# Antibody variants against a YcgL domain-containing protein

The antibody covers a surface of a YcgL domain-containing protein where strands meet a loop. The strands mix hydrophobic and charged side chains, while the loop presents acidic residues and prolines. All structures here are computed, and every statement about binding rests on a prediction, not a measurement.

Target: MLVHIFRGPGRVFGFTADAAAANLPAKFSPWVPFKSVELNRDEPTPGVDPAACLDDIEKHGFHITDAHVRITDTVV

Starting Fv: VH: QVQLVQSGAEVKKPGSSVKVSCKASGYNFSDRTMNWVRQAPGQGLEYLGIILPEFGWTNYNEKFKGRVTITADKSTSTAYMELSSLRSEDTAVYYCARYGSSKSEGGYGLAVWGQGTMVTVSS VL: DVVMTQSPLSLPVTLGQPASISCRSSQSLLYSDGKNRLYWFQQRPGQSPRRLIYQGSNRVSGVPDRFSGSGSGTDFTLKISRVEAEDVGVYYCMQYSGNLYTFGQGTKLEIK

A model of the two together, with the target as the first chain:
């Protein structure tokens, strides 16, 4: 899946399939475009757990980390 | 078409460092992870770590954390693995390997491997 | 930490006979998408490893159909229906979990 990554405040990152980031939580606004990456559930990816990220996107529309630690549950 | 070409064999003294290069061609280097694996003579494969060149983000096998450094140069499509404080146990063939993500690459997992770089650590 | 255990570690086989290699993981490799994160590799003498099987049972394009993978969760098997001289080498299972790969110890296949 092509995943768009946005930078929030500090070390917060938002991950979404929406290139406009319209579904990212307002709590960490403004979201600044960072990069896009192809994520695969069985490819190790530094800085993000691909399986957790893709599961969150499927369930909630987004995945949020702080310093590479998943914090999605704090905003759902 | 996808190729990983590694630097040549090295002979090192204990306590020194070695830096092995892996030059990639035939794909977009920045967008794909690069993995490093080693194999001591007569021994099994041992995973060292990974880099995502686009961001320079890395993850290391805990056994080697503090001694291994993986870097990438996007301008030359080259990944590097540096191992410091070398010991005789670090004598091994070091491989780079790239993940395959589609049916055209034969499926998922470590699809493409470099030819290996022999590093010999002797006093 | 996931521990991968292969058996046997040494496998002498007569040409034309079947071979079977087992790989067991300390944790389930069956993920939420219904796919097992288990891979099989072949390393011929003096060569780099070559991928044979991905996700437990899927044969890589160009791998002979005498190679097959089976199993799910914690127990996996690589089978060679009729061993040929070119099959000599070491076979590794590999798993993905915890954002890392881990290999089994390897199984050395030799012709008797």

Binder residues are marked HC (heavy chain) or LC (light chain), and unmarked residues belong to the target. Numbering runs sequentially along each chain. The strand surface includes I5 and F34 to E38, and the loop runs from N40 to V48. Each mutant is built on the best design so far, the incumbent, and compared with it.

## HC I50L, HC Y99H and LC L100W

HC I50 rests against P44 and P46. HC Y99 contacts N40, D42 and E43 and hydrogen-bonds to D42, while LC L100 only grazes P44. Once all three are edited, the predicted interaction is undermined, and the starting design stays. The mutant cannot be placed reliably on the target, and no single edit can be blamed.

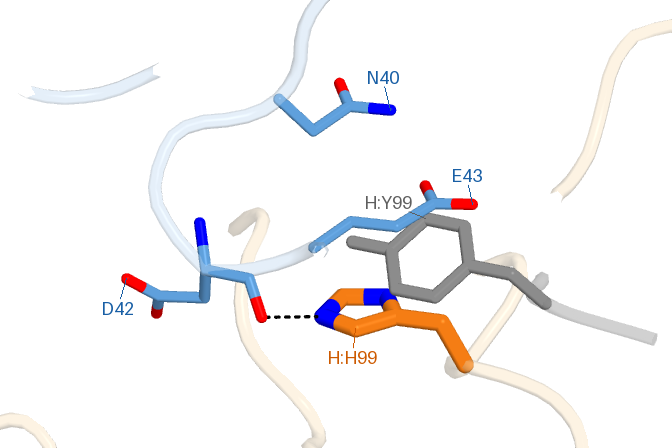
HC Y99H near N40, D42 and E43, with the old side chain gray, the new one orange and target residues blue. In every panel, a dashed line is a polar contact in that particular model; the description keeps to bonds found in a majority of the models.

## HC W57I

In CDR-H2, HC W57 lies against F13, F34, P46 and G47. Where isoleucine replaces it, predicted affinity slips, and the edit is dropped. No dependable bound structure emerges. Possibly a short, beta-branched side chain fits poorly where the flat indole lay.

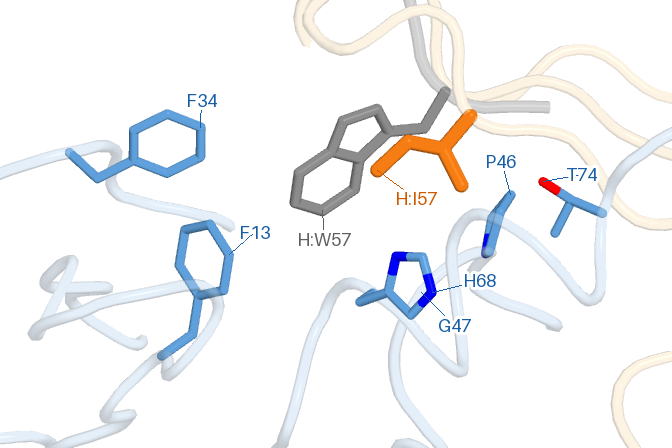
HC W57I with target residues including F13, F34, P46 and G47.

## HC F55G

HC F55, also in CDR-H2, meets the strands at I5, F34 and K35. Glycine here produces looser predicted binding than the incumbent's and is not kept. The mutant's placement is uncertain, but removing the side chain probably sacrifices hydrophobic contact and makes the antibody loop more flexible.

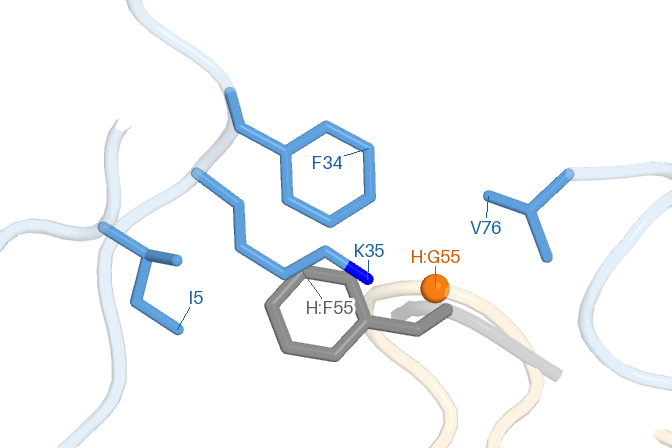
HC F55G with target residues I5, F34, K35 and V76.

## LC Y96R

LC Y96 in CDR-L3 sits against D42 and P44. Arginine in its place is expected to weaken the complex, so the incumbent stands. There is no trustworthy bound model to explain why. A nearby aspartate is evidently no guarantee that a positive charge will help.

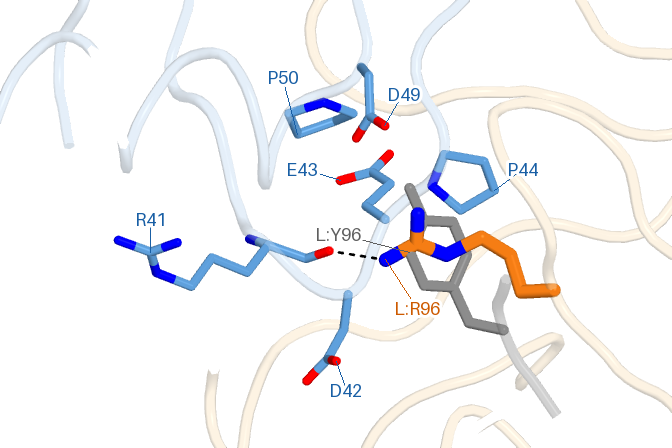
LC Y96R beside the target loop from R41 to P44.

## LC Y96S

The same tyrosine, lying on D42 and P44, now becomes serine. Predicted binding moves upward, and this mutant becomes the incumbent.

LC S96 still touches P44 and forms a hydrogen bond to the backbone of D42. Elsewhere, HC T33 gains contact with T45, HC W57 leaves F13, and LC N99 loses its hydrogen bond to the T45 backbone. A small polar side chain probably suits this spot because it can reach the target's main chain without crowding the loop.

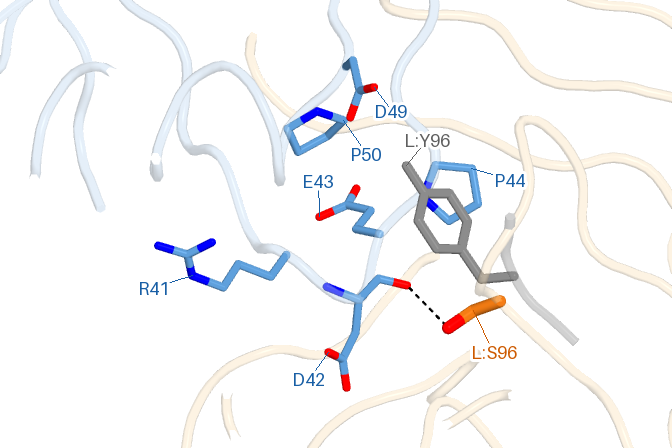
LC Y96S beside the target loop from R41 to P44.

## HC D31I

HC D31 in CDR-H1 touches V37. Once it becomes isoleucine, the modelled interaction is strengthened, and the edit is carried forward with LC Y96S.

HC I31 lies along S36, V37 and E38, and its backbone hydrogen-bonds to that of E38. A hydrophobic side chain is a likelier partner for valine than a carboxylate is, and the edit may also relieve repulsion from E38. Notice that a side-chain edit can bring about a main-chain bond.

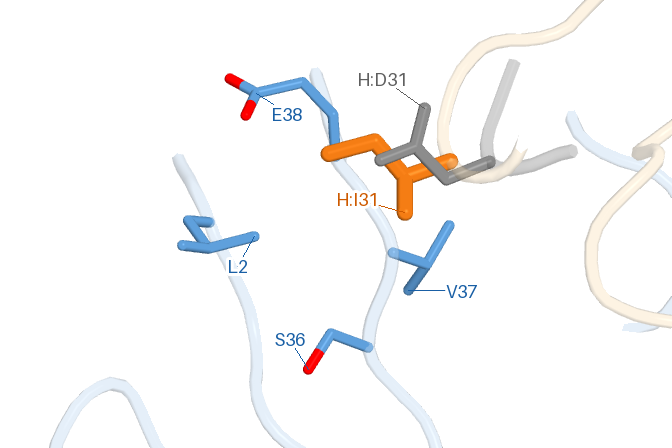
HC D31I with target residues L2, S36, V37 and E38.

## HC F55L

HC F55 still contacts I5, F34 and K35. Where leucine takes its place, predicted affinity is preserved, and the incumbent stays.

HC L55 touches F34, K35 and V37. HC E54 gains V37 but loses a backbone hydrogen bond with K35, HC I31 leaves S36, and HC T33 shifts its packing from T45 to E43. Read alongside the glycine mutant, this suggests that the position needs hydrophobic bulk, though not necessarily a ring.

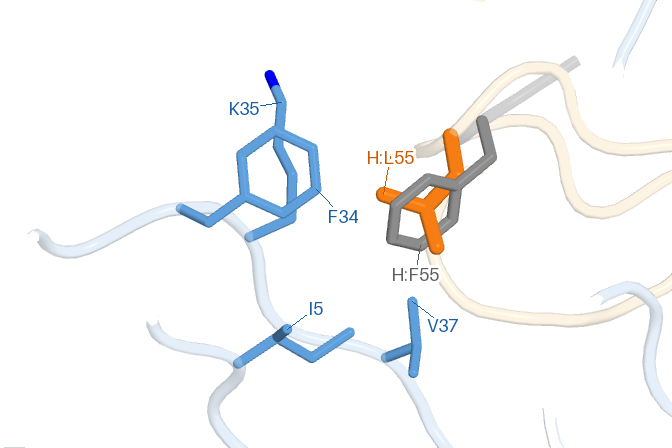
HC F55L with target residues I5, F34, K35 and V37.

## HC Y99F, LC S96R and LC L100F

HC Y99 hydrogen-bonds to D42, LC S96 bonds to that residue's backbone, and LC L100 brushes P44. Together the three edits produce looser predicted binding than the incumbent's, and the mutant is set aside.

HC F99 still contacts N40, D42 and E43, LC R96 lies against D42 and P44, and LC F100 scarcely reaches P44. The hydrogen bonds from the replaced tyrosine and serine are gone, although HC T33 and HC Y108 add packing on the loop. Arginine is a plausible culprit given its earlier result, but this mutant does not isolate it.

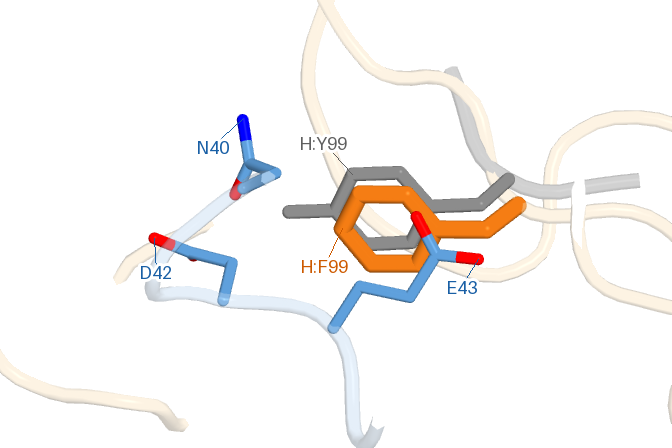
HC Y99F with target residues N40, D42 and E43.

## HC W57Q

In the incumbent, HC W57 touches P46, G47 and I71. Glutamine is expected to leave the complex about as stable, and it is not adopted.

HC Q57 retains only P46, which HC L52 ceases to touch. The full indole therefore seems dispensable. Glutamine may fit more easily than isoleucine, but those edits are made on different incumbents, so the comparison is imperfect.

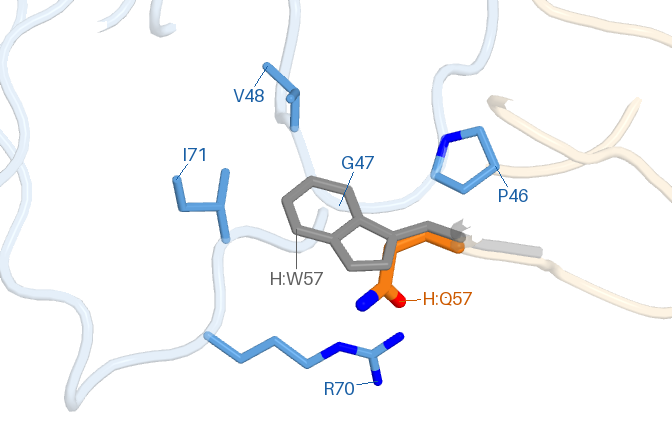
HC W57Q with target residues P46, G47, V48, R70 and I71.

## LC L100P

LC L100, which makes only glancing contact with P44, becomes proline. Predicted binding moves downward, so leucine stays.

LC P100 has no persistent target contact. Around it, LC S96 loses P44, HC T33 shifts from T45 to E43, and HC Y99 yields N40 to HC Y108 while gaining a hydrogen bond to the D42 backbone. Proline's restricted backbone may reshape CDR-L3 and so disturb residues that do engage the target.

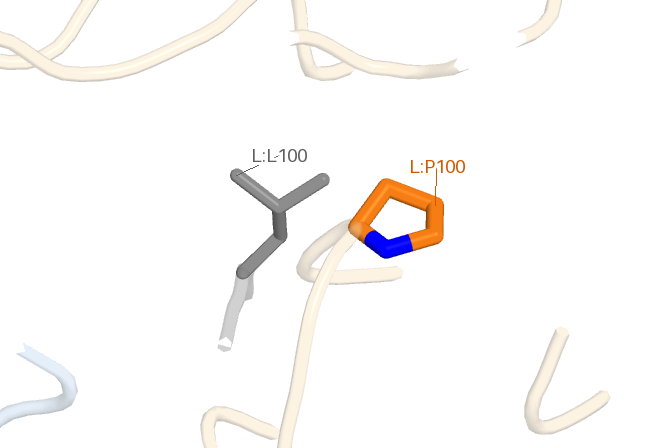
LC L100P, with no target residue near enough to be drawn.

## HC S101G

HC S101 in CDR-H3 touches N40 and hydrogen-bonds to it. Once it becomes glycine, the predicted interaction is much as before, and the incumbent remains. HC G101 hardly reaches N40. The lost bond probably contributes little, as is common when water can satisfy the same polar groups.

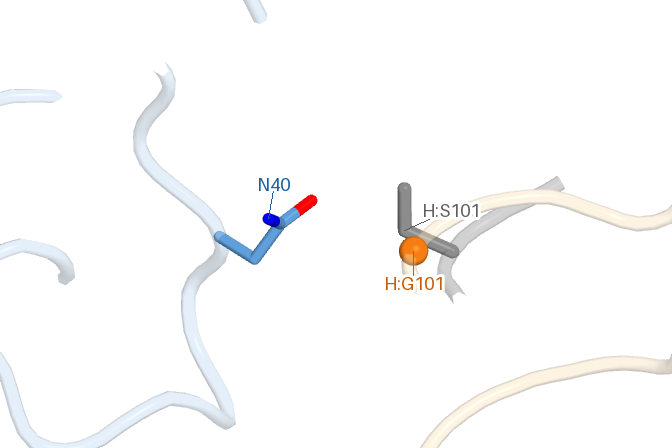
HC S101G beside target residue N40.

## HC T33R

HC T33 in CDR-H1 hydrogen-bonds to E43 and rests on T45. Where arginine replaces it, computed affinity holds level, and threonine is retained.

HC R33 forms a salt bridge with E43, hydrogen-bonds to T45 and the E38 backbone, and lies along E43, T45 and P46. Meanwhile HC L52 loses P46. The cost of ordering a long charged side chain and stripping away its water may cancel the added interactions.

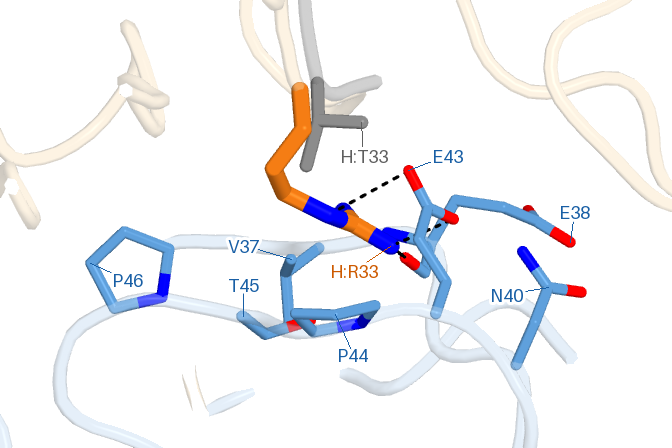
HC T33R with target residues including E38, E43, T45 and P46.

## HC F55L, HC W57F and HC Y99F

HC F55 contacts I5, F34 and K35, and HC W57 contacts P46, G47 and I71. HC Y99 sits against N40, D42 and E43, with a hydrogen bond to D42. The three edits produce tighter predicted binding than the incumbent's, and all are carried forward.

HC L55 now meets I5, K35 and V37, HC F57 covers P46 and G47, and HC F99 lies on D42 and E43 without the hydrogen bond. HC E54 gains V37, and HC I31 loses S36. Each side chain is smaller but hydrophobic, so the set may settle together more comfortably. No single edit earns the credit: HC F55L alone is predicted to be neutral, and the other two are not tested alone.

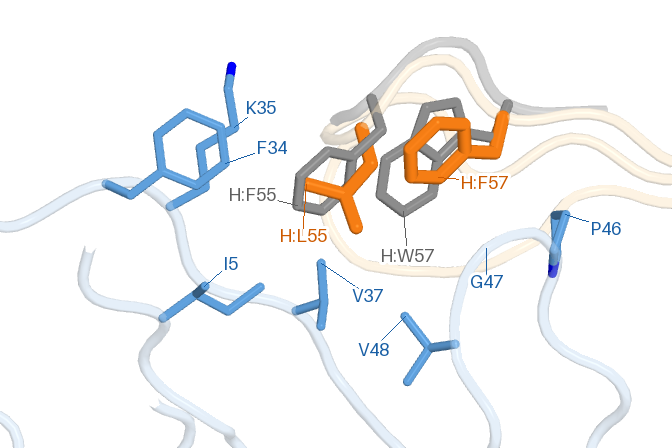
HC F55L and HC W57F with target residues including I5, K35, V37, P46 and G47.

## HC R32H

In the new incumbent, HC R32 of CDR-H1 leans on E38. Histidine here is expected to leave the strength of the complex essentially unchanged, so arginine stays. HC H32 keeps the E38 contact, while HC T33 loses T45. A full positive charge appears unnecessary, despite the acidic neighbor.

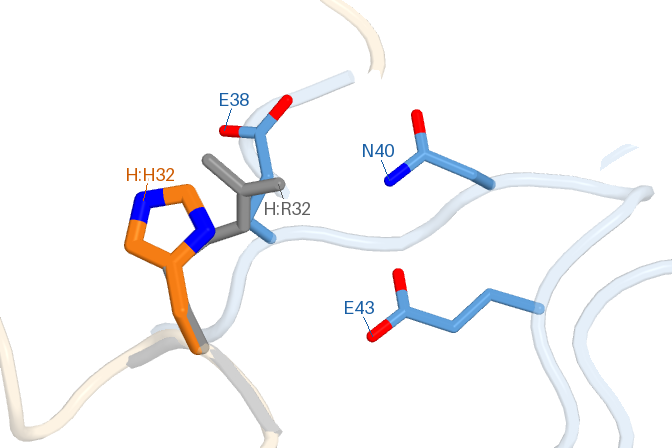
HC R32H with target residues E38, N40 and E43.

## HC L52Y

HC L52 in CDR-H2, which spans strand and loop by touching V37 and P46, becomes tyrosine. Predicted binding moves sharply downward, and the edit is rejected.

HC Y52 contacts V37, T45 and P46 and hydrogen-bonds to the E38 backbone. Other gains include a salt bridge from HC E54 to K35. However, HC I31 loses both V37 and its main-chain bond with E38, and HC R32 also loses E38. The larger ring probably displaces CDR-H1 from the strand, at a cost the new contacts cannot repay.

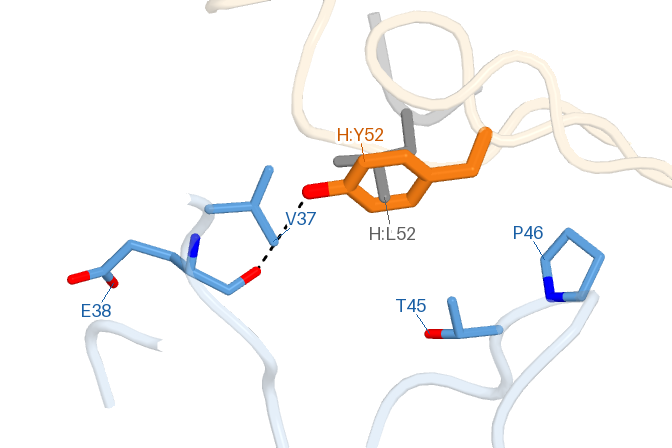
HC L52Y with target residues V37, E38, T45 and P46.

## HC R32N

HC R32 again starts against E38. Once it becomes asparagine, the modelled interaction is preserved, and the incumbent stays. HC N32 also touches E38. HC F99 gains N40 and LC Y39 gains packing on D42, while HC T33 and HC S101 lose packing on T45 and N40, respectively. As with histidine, simple contact with E38 seems sufficient.

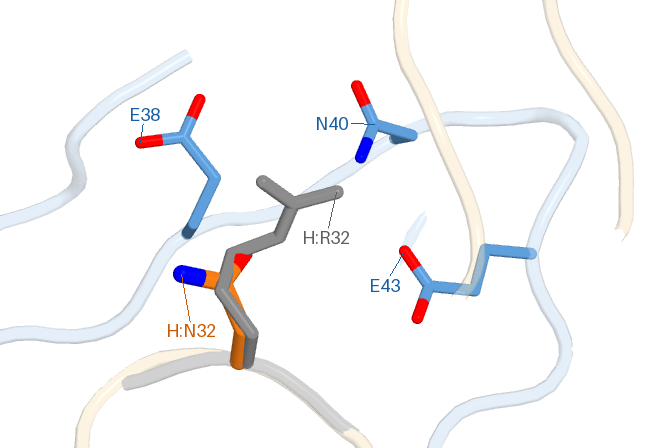
HC R32N with target residues E38, N40 and E43.

## The resulting design

The best design of the series carries HC D31I, HC F55L, HC W57F, HC Y99F and LC Y96S. Its predicted binding is far better than that of the start, and its interface is modelled with confidence.

Final Fv: VH: QVQLVQSGAEVKKPGSSVKVSCKASGYNFSIRTMNWVRQAPGQGLEYLGIILPELGFTNYNEKFKGRVTITADKSTSTAYMELSSLRSEDTAVYYCARFGSSKSEGGYGLAVWGQGTMVTVSS VL: DVVMTQSPLSLPVTLGQPASISCRSSQSLLYSDGKNRLYWFQQRPGQSPRRLIYQGSNRVSGVPDRFSGSGSGTDFTLKISRVEAEDVGVYYCMQSSGNLYTFGQGTKLEIK

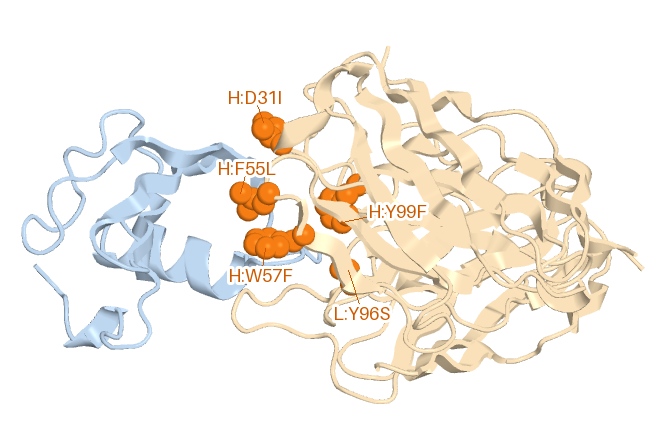
The final complex, with the target pale blue, the binder pale orange and side chains that differ from the start as orange spheres.

## What this target wants from a binder

Along the strands, the predictions favor hydrophobic side chains of moderate size. Isoleucine at HC 31 covers V37 and pairs with the E38 backbone, leucine at HC 52 spans V37 and P46, and leucine or phenylalanine at HC 55 covers the patch around I5 and K35.

On the loop, they favor a small polar residue at LC 96, where serine reaches the D42 backbone. In the final model, D42 also takes a salt bridge from LC R37 and hydrogen bonds from LC Y39 and LC Q55, though no mutant tests these. Phenylalanines at HC 57, over P46 and G47, and at HC 99, over D42 and E43, are favored as a set with HC L55. HC 32, HC 33 and HC 101 tolerate the replacements tried without predicted gain.

The predictions argue most strongly against a bulky tyrosine at HC 52. They also disfavor glycine at HC 55, isoleucine at HC 57, arginine at LC 96 and proline at LC 100. Although the site is acidic, they reward close fit and access to its backbone more than added positive charge.